A nanobody against the helical face of ribonuclease VapC

The nanobody covers a largely helical patch on the ribonuclease VapC from an unclassified Sulfurimonas. Leucine and isoleucine side chains form the middle of this surface, with polar and charged groups around them and on neighbouring loops.

Target sequence: MALLIDTCIIIDYLRGNSKIDLSKEEILINPVVELEILQGVRNKREQKDALRLMESFGHLEYSTQCFNLAKILILRYSLSHSLKLPDALIAASCLIYDLPLWTYNTKDFAYIEGMRIYQEGNDDGK

Starting nanobody: EVQLVESGGGLVQAGGSLRLSCVASGITLSGRVMAWYRQPPGNERDWVATIYYKDTLYADSVKGRFTVSRDNAKNTLYLQMNSLEPEDTATYYCWDNRSNIWGQGTLVTVSS

Predicted structure:
Amino acid sequence: MALLIDTCIIIDYLRGNSKIDLSKEEILINPVVELEILQGVRNKREQKDALRLMESFGHLEYSTQCFNLAKILILRYSLSHSLKLPDALIAASCLIYDLPLWTYNTKDFAYIEGMRIYQEGNDDGK
Amino acid sequence: EVQLVESGGGLVQAGGSLRLSCVASGITLSGRVMAWYRQPPGNERDWVATIYYKDTLYADSVKGRFTVSRDNAKNTLYLQMNSLEPEDTATYYCWDNRSNIWGQGTLVTVSS
């Protein structure tokens, strides 16, 4: 199953705090997640490790469709739910490409209509 | 299978109006992200409008003149085009995110 992975999961993985099982899922990132990962590394060694890890991921382009939807999401949810710019851009990719999102921050996305949140082990019947 | 069929295009004088329809089959329209695009002769496909549930967003060039709506009972997306100008001449396409398919297009020609 293909899924978009959020920055927090990858940073946690790079620091040895979690496990990513690349054999079970096709891992995708968009440019926002990629840049947030690179911004979040602490030193040149982590940067090298992050670049190497992301070479194994699928890289989604950020289309005009994604940007236009992100604007709609911000107009709809920013005042009501404090939707932040990076999260709107990530959610728009999920909605346009019809992908579930893997994130620790489920409360930041669950209110967005049409979002699917990946739960580890939820798709074990397939 | 999923199909999108646009209709309602034609020749119209500047200042006139047309309503385009995009009839969907093989999918339920409710809750889908859909969009209208247009391809002027000899040019790239340009974004016109996006609809997400009940919210819409328009390109600046059509804002105030075009309105997107959908009728879930008829499984149809509409584009109401008012105050048409010659630069609106294009083949108009609808698009659906989940199937990632395009319709065949409907030609709109606006004469001066």

Residues are numbered sequentially along each chain, without an antibody numbering scheme. All structures and binding effects here come from computation, and none is measured. Each candidate is made from, and compared with, the template, meaning the best design so far. Mutations always refer to the binder.

In the starting model, the binder's CDR2 lies across the target's Ile72 and Arg76, while CDR1 and CDR3 meet at the target's Ile96. The binder's framework residues Tyr37 and Trp47 reach the target's Gln65 and Asn68, respectively.

If Y52F, Y53R, D55N and W95T are introduced, the predicted verdict for binding is severe impairment. No reliable pose emerges, so only the old contacts can guide an explanation. The binder's Tyr52 lies among the target's Leu69, Ile72, Leu73 and Leu95, and hydrogen-bonds to the target's Tyr77 and Glu113 backbone. Phenylalanine lacks its hydroxyl, asparagine cannot keep the salt bridge from the binder's Asp55 to the target's Arg76, and threonine offers much less surface than tryptophan. Any of these could contribute.

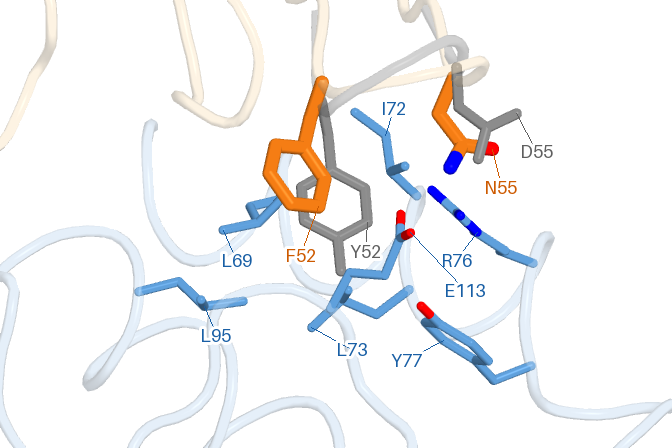
Y52F and D55N on the template's pose near the target's Ile72, Arg76 and Tyr77, with old side chains gray, new ones orange and target residues blue. Here and below, any dashes link polar atoms that lie close in one sampled model; a bond that most other predictions lack is treated as absent in the text.

When Y52L, Y53K, D55Y and R98K are introduced, the modelled complex is much weaker. Its placement is uncertain too. Leucine keeps binder position 52 hydrophobic but gives up the ring and hydroxyl, and tyrosine at 55 removes the charge facing the target's Arg76.

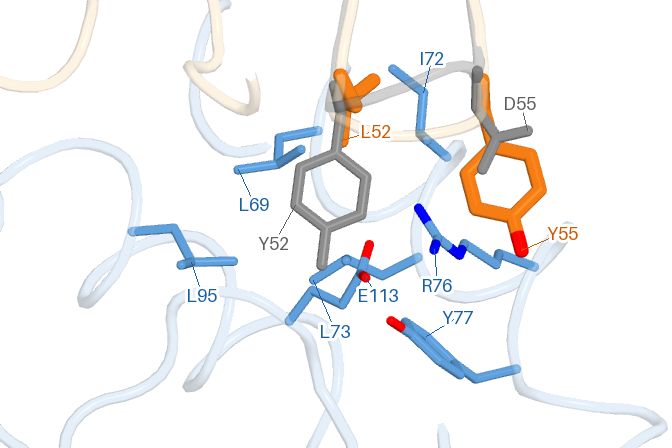
Y52L and D55Y on the template's pose, beside the target's Leu69, Ile72, Arg76 and Tyr77.

Against the target, the variant with V33Y, T50I, D55H and L57Y is predicted to perform far worse than the template. The binder keeps Tyr52 but finds no dependable pose. Larger side chains replace residues that already touch the target's Leu69, Ile72 and Ile96, so crowding is plausible, as is a cost from losing the salt bridge.

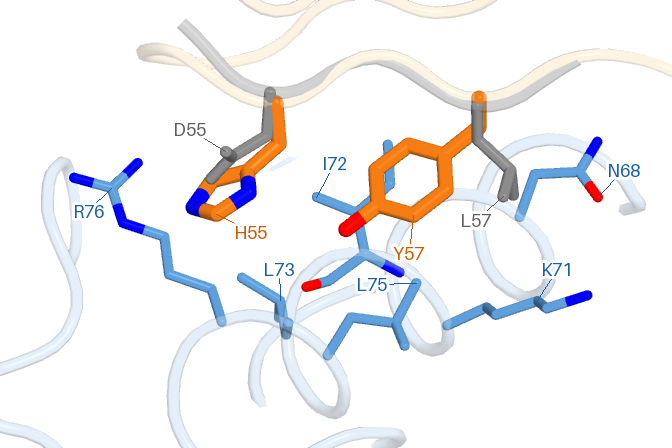
L57Y and D55H on the template's pose, with the target's Asn68, Lys71, Ile72 and Arg76.

Under V33I, Y52D, Y53V and D55N, predicted affinity goes down sharply. The model cannot settle on a complex. Aspartate at binder position 52 would bring a short, charged side chain to a hydrophobic site beside the target's acidic Glu113, a likely mismatch, although it is not tested alone.

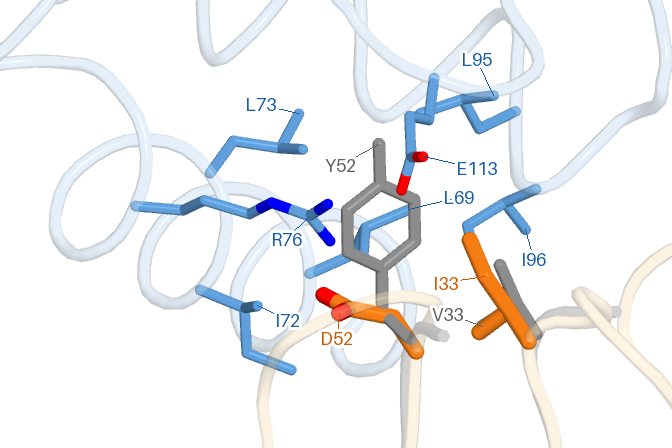
Y52D and V33I on the template's pose, near the target's Leu69, Leu73, Ile96 and Glu113.

If V33L, Y53N, D55W and L57D are introduced, the computed verdict is a large impairment. Again no pose can be trusted. The binder's Leu57 had rested against the target's Asn68, Lys71 and Ile72. Aspartate might pair with that lysine, but it sacrifices hydrophobic contact, while tryptophan at 55 replaces an existing charge pair with bulk.

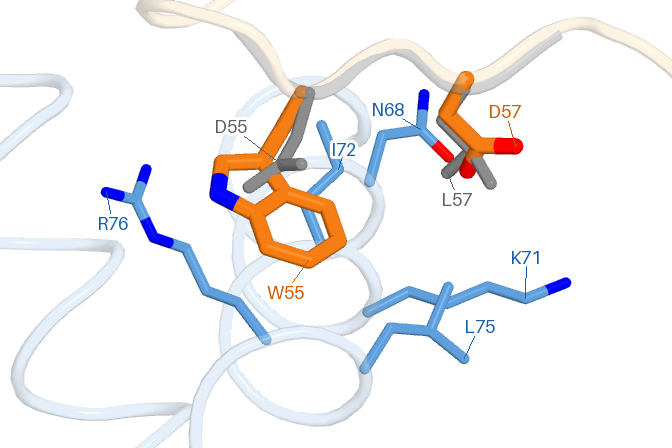
L57D and D55W on the template's pose, facing the target's Lys71, Ile72 and Arg76.

When V33R, Y53R, L57Q and W95Y are introduced, the complex is expected to be much weaker. Keeping the binder's Tyr52 and Asp55 is not enough to secure a pose. Arginine at 33 would place a charge where valine touched the target's Leu69 and Ile96, and tyrosine at 95 would reshape the contact with the target's Gln65 and Ile96.

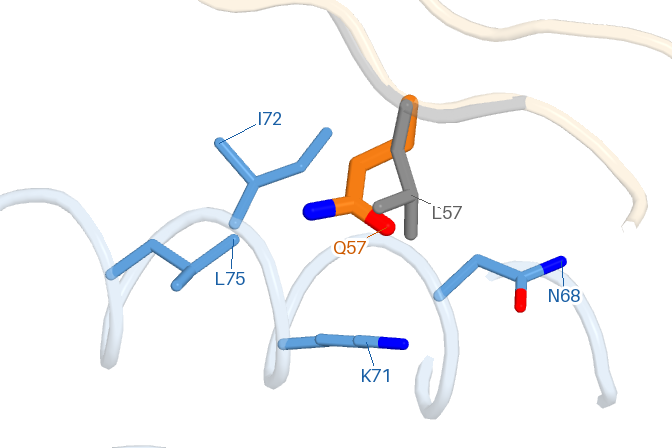
L57Q on the template's pose, next to the target's Asn68, Lys71 and Ile72.

Against the target, the Y52D and Y53R variant performs far worse than the template in the prediction. No credible complex forms. Arginine at binder position 53 might seem suited to the target's Glu113, which the old tyrosine touched, but the target's Arg76 is also nearby. Any benefit evidently fails to offset the combined loss of both rings.

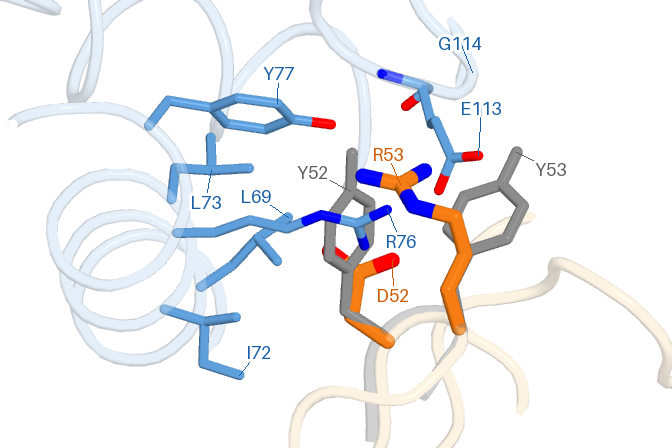
Y52D and Y53R on the template's pose, among the target's Ile72, Arg76, Tyr77 and Glu113.

Under V33L alone, modelled affinity falls steeply. The binder's valine had fitted against the target's Leu69 and Ile96, and leucine leaves no well-defined pose. Both are hydrophobic, so the extra length or different branching probably suits this particular template poorly.

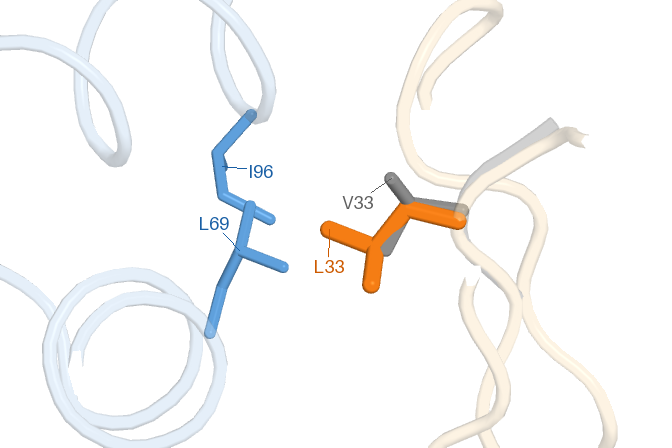
V33L on the template's pose, beside the target's Leu69 and Ile96.

If R32K is introduced, the predicted verdict is improvement. The binder's Arg32 had no consistent target contact. Lysine forms a salt bridge with the target's Asp98, lies against the target's Gly114 and hydrogen-bonds to its backbone. The slimmer side chain may reach this loop surface more easily, and the gains appear to outweigh the nearby positive charge of the target's Arg116. R32K is carried forward into the template.

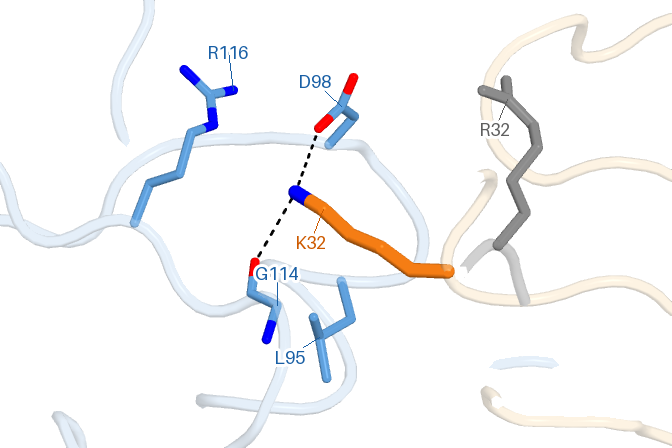
R32K with the target's Leu95, Asp98, Gly114 and Arg116.

When V33L is introduced into this template, the computed complex is much weaker. The binder's Val33 still touched the target's Leu69 and Ile96, and replacing it again leaves the pose unresolved. The neighbouring lysine does not by itself make leucine acceptable.

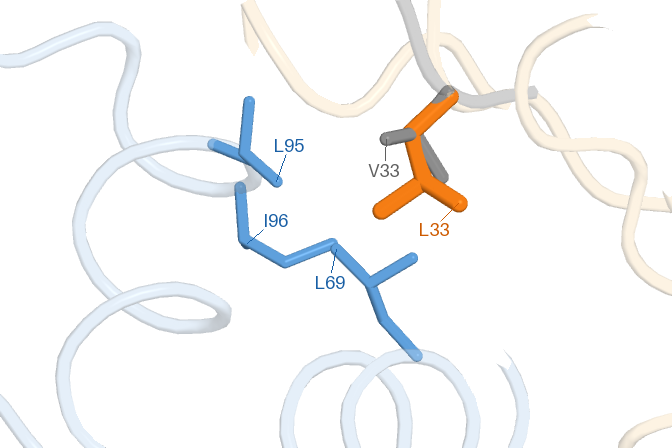
V33L on the template's pose, near the target's Leu69, Leu95 and Ile96.

Against the target, the L57A variant is predicted to perform on par with the template. Alanine retains contact with the target's Ile72 but gives up Asn68 and Lys71. Elsewhere, the binder's Val33 trades the target's Leu69 and Ile96 for Leu95, the binder's Thr50 leaves the target's Ile72, and the binder's Trp47 picks up the target's Thr64 and Gln65. The interface seems to resettle at little net cost. The template stays as it is.

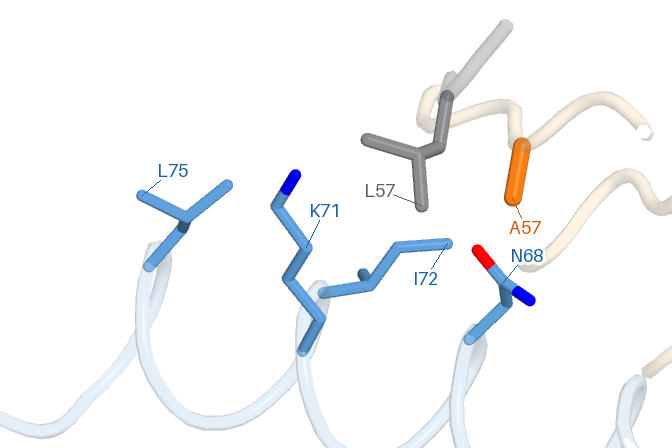
L57A with the target's Asn68, Lys71 and Ile72.

Under V33L, Y53K, D55W and L57N, expected affinity drops heavily. There is no convincing pose to inspect. The candidate loses the salt bridge to the target's Arg76, puts a positive charge near that arginine and includes a leucine already costly in this template, so blame cannot be assigned.

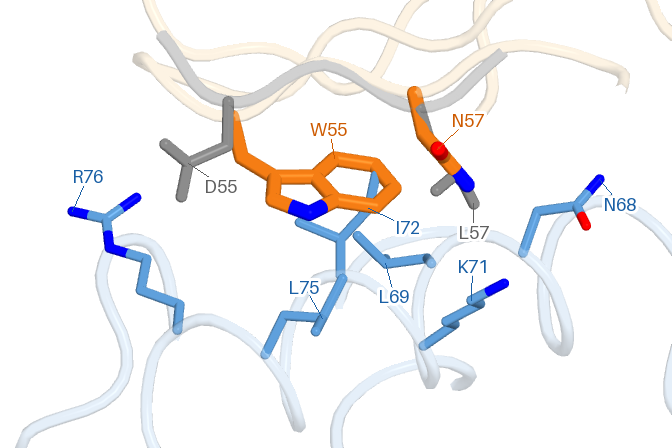
L57N and D55W on the template's pose, beside the target's Asn68, Lys71, Ile72 and Arg76.

If V33L, M34N, Y53I and L57A are introduced, the modelled verdict is improvement. The binder's Leu33 now touches the target's Leu95 as well as Leu69 and Ile96. The binder's Ile53 lies against the target's Arg76 and Glu113, where tyrosine had met Glu113 and Gly114. The binder's Ala57 touches only the target's Asn68, and the binder's Asn34 has no persistent target contact, like the methionine before it.

The binder's Lys32 also gains a salt bridge to the target's Glu113, and its Trp47 gains the target's Thr64 and Gln65, while its Thr50, Trp95 and Asn97 give up some packing. The smaller neighbours may allow a shift that accommodates leucine at 33, but no single mutation can take the credit. All four enter the template.

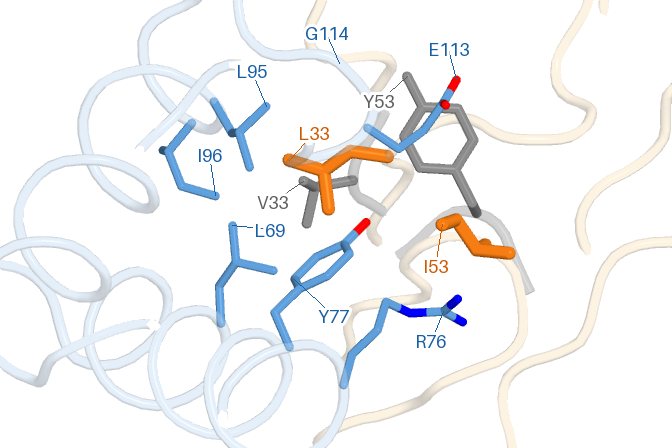
V33L and Y53I with the target's Leu69, Arg76, Leu95, Ile96 and Glu113.

When Y52W is introduced, the predicted complex is much weaker. The binder's tyrosine had combined packing among the target's Leu69, Ile72, Leu73 and Leu95 with hydrogen bonds to the target's Tyr77 and Glu113 backbone. Tryptophan yields no reliable pose. Together with the earlier replacements, this isolated change suggests that the site needs tyrosine's particular shape and hydroxyl.

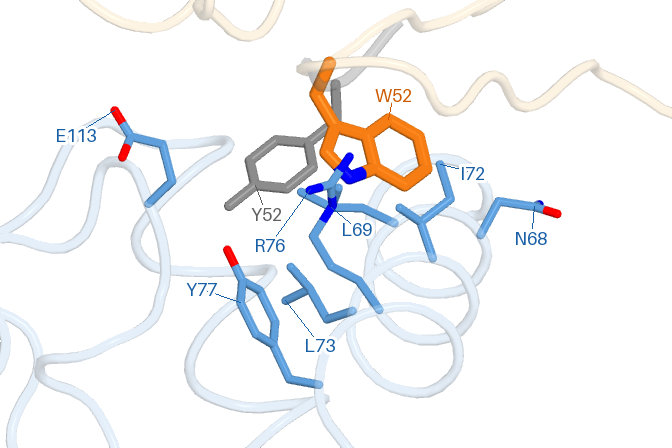
Y52W on the template's pose, among the target's Leu69, Ile72, Leu73 and Tyr77.

Against the target, the R98N variant is computed to perform far worse than the template. Old and new side chains both only graze the target's Asp98, and the binder's Leu33 loses the target's Ile96. Removing a positive charge near an aspartate may matter, but the contacts do not explain so large a drop.

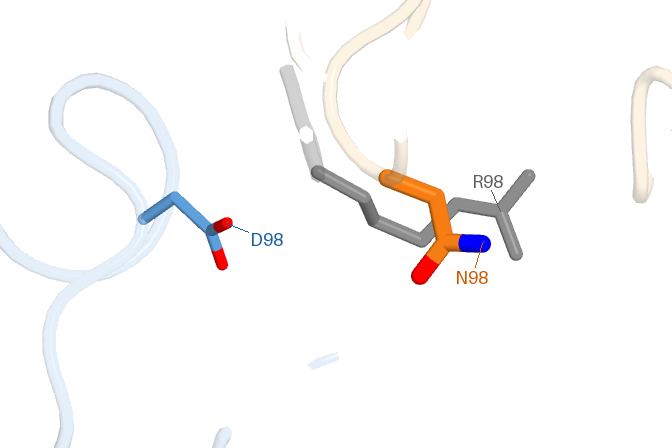
R98N beside the target's Asp98.

Under I53R and D55E, predicted affinity goes down sharply. The binding arrangement becomes uncertain. Glutamate preserves the negative charge at binder position 55, but its extra length may misalign the salt bridge to the target's Arg76, and arginine at 53 could repel that same residue. The two effects cannot be separated.

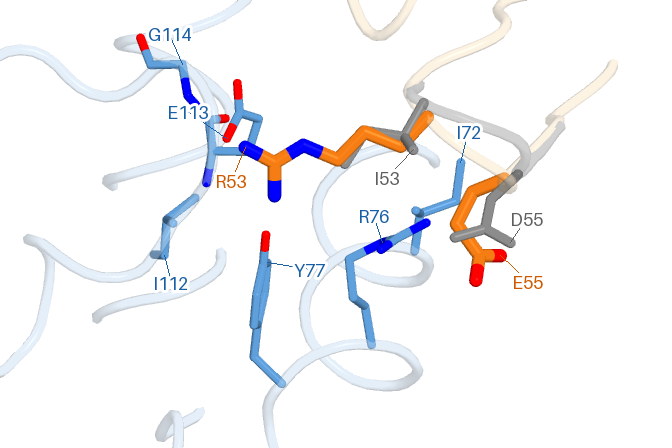
I53R and D55E on the template's pose, near the target's Ile72, Arg76 and Glu113.

If G31S, Y52Q, D55P and N97K are introduced, the expected verdict is severe impairment. No trustworthy pose remains. Glutamine cannot reproduce the ring packing of the binder's Tyr52, and proline removes the salt bridge while constraining CDR2. Lysine may also disturb the hydrogen bond from the binder's Asn97 to the target's Leu95 backbone.

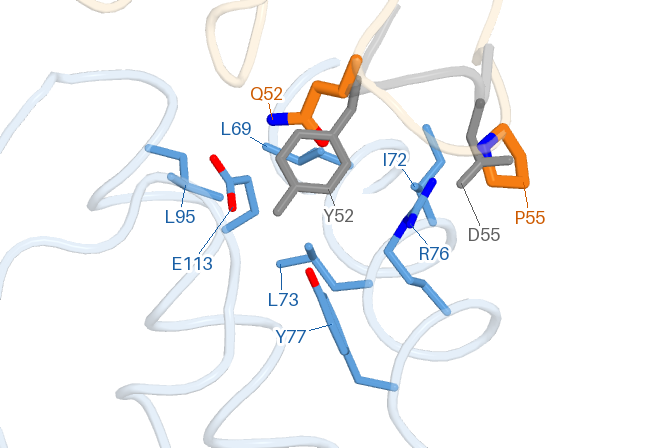
Y52Q and D55P on the template's pose, with the target's Ile72, Arg76, Tyr77 and Leu95.

When K54E and S99G are introduced, the modelled complex is tighter. The binder's Ser99 had only brushed the target's Asp98, whereas glycine hydrogen-bonds to it through the backbone, perhaps helped by greater flexibility. Binder position 54 stays in marginal contact with the target's Arg76, though swapping a positive charge for a negative one may help at a distance. The binder's Leu33 loses the target's Ile96. Neither mutation is isolated, and both are carried forward.

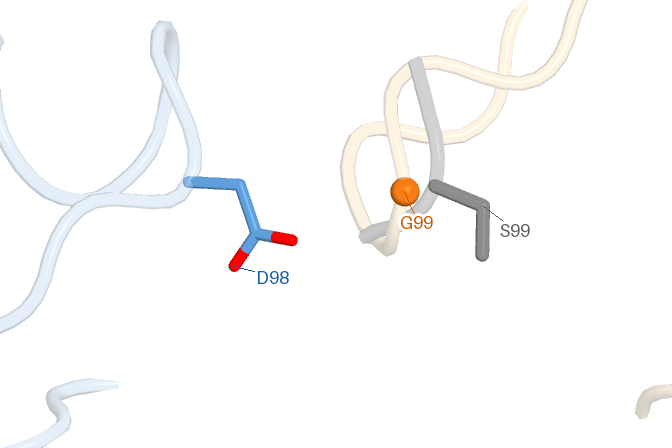
S99G beside the target's Asp98.

This candidate is the best design overall, with a confidently modelled interface and far better predicted binding than the start. It carries R32K, V33L, M34N, Y53I, K54E, L57A and S99G.

Final nanobody: EVQLVESGGGLVQAGGSLRLSCVASGITLSGKLNAWYRQPPGNERDWVATIYIEDTAYADSVKGRFTVSRDNAKNTLYLQMNSLEPEDTATYYCWDNRGNIWGQGTLVTVSS

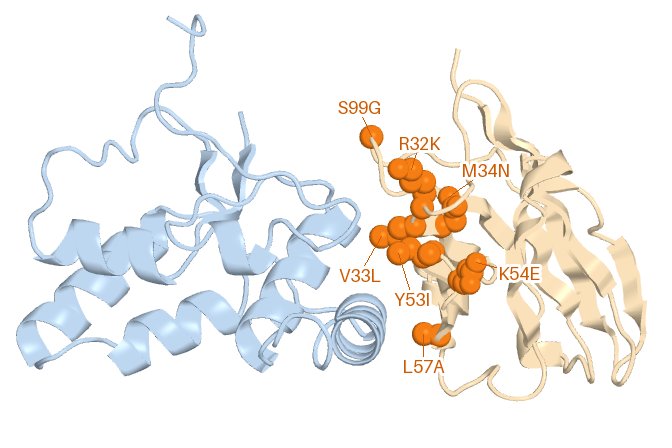
The whole final complex, with the target pale blue, the binder pale orange and side chains that differ from the start as orange spheres.

On this target, the predictions favor tyrosine at binder position 52, covering the hydrophobic centre and hydrogen-bonding to the target's Tyr77 and Glu113 backbone. They favor aspartate at 55 opposite the target's Arg76, although that position is never changed alone. Lysine at 32 suits the acidic rim and ends up paired with the target's Glu113. Position 33 favors an aliphatic side chain against the target's Leu69 and Leu95, with leucine succeeding only alongside Asn34, Ile53 and Ala57 in the binder.

Around this core, the binder's Tyr37 and Thr50 hydrogen-bond to the target's Gln65, its Trp47 covers the target's Thr64, Gln65 and Asn68, and its Trp95 rests on the target's Ile96. The binder's Asn97 and Gly99 add hydrogen bonds to the target's Leu95 backbone and Asp98. The predictions favor keeping the binder's Arg98 despite its slight contact, and tolerate a small residue at 57. They argue against replacing the binder's Tyr52 or Asp55 and against enlarging position 33 on its own. More tentatively, they disfavor a positive charge at 53, which appears only in combinations that fare badly.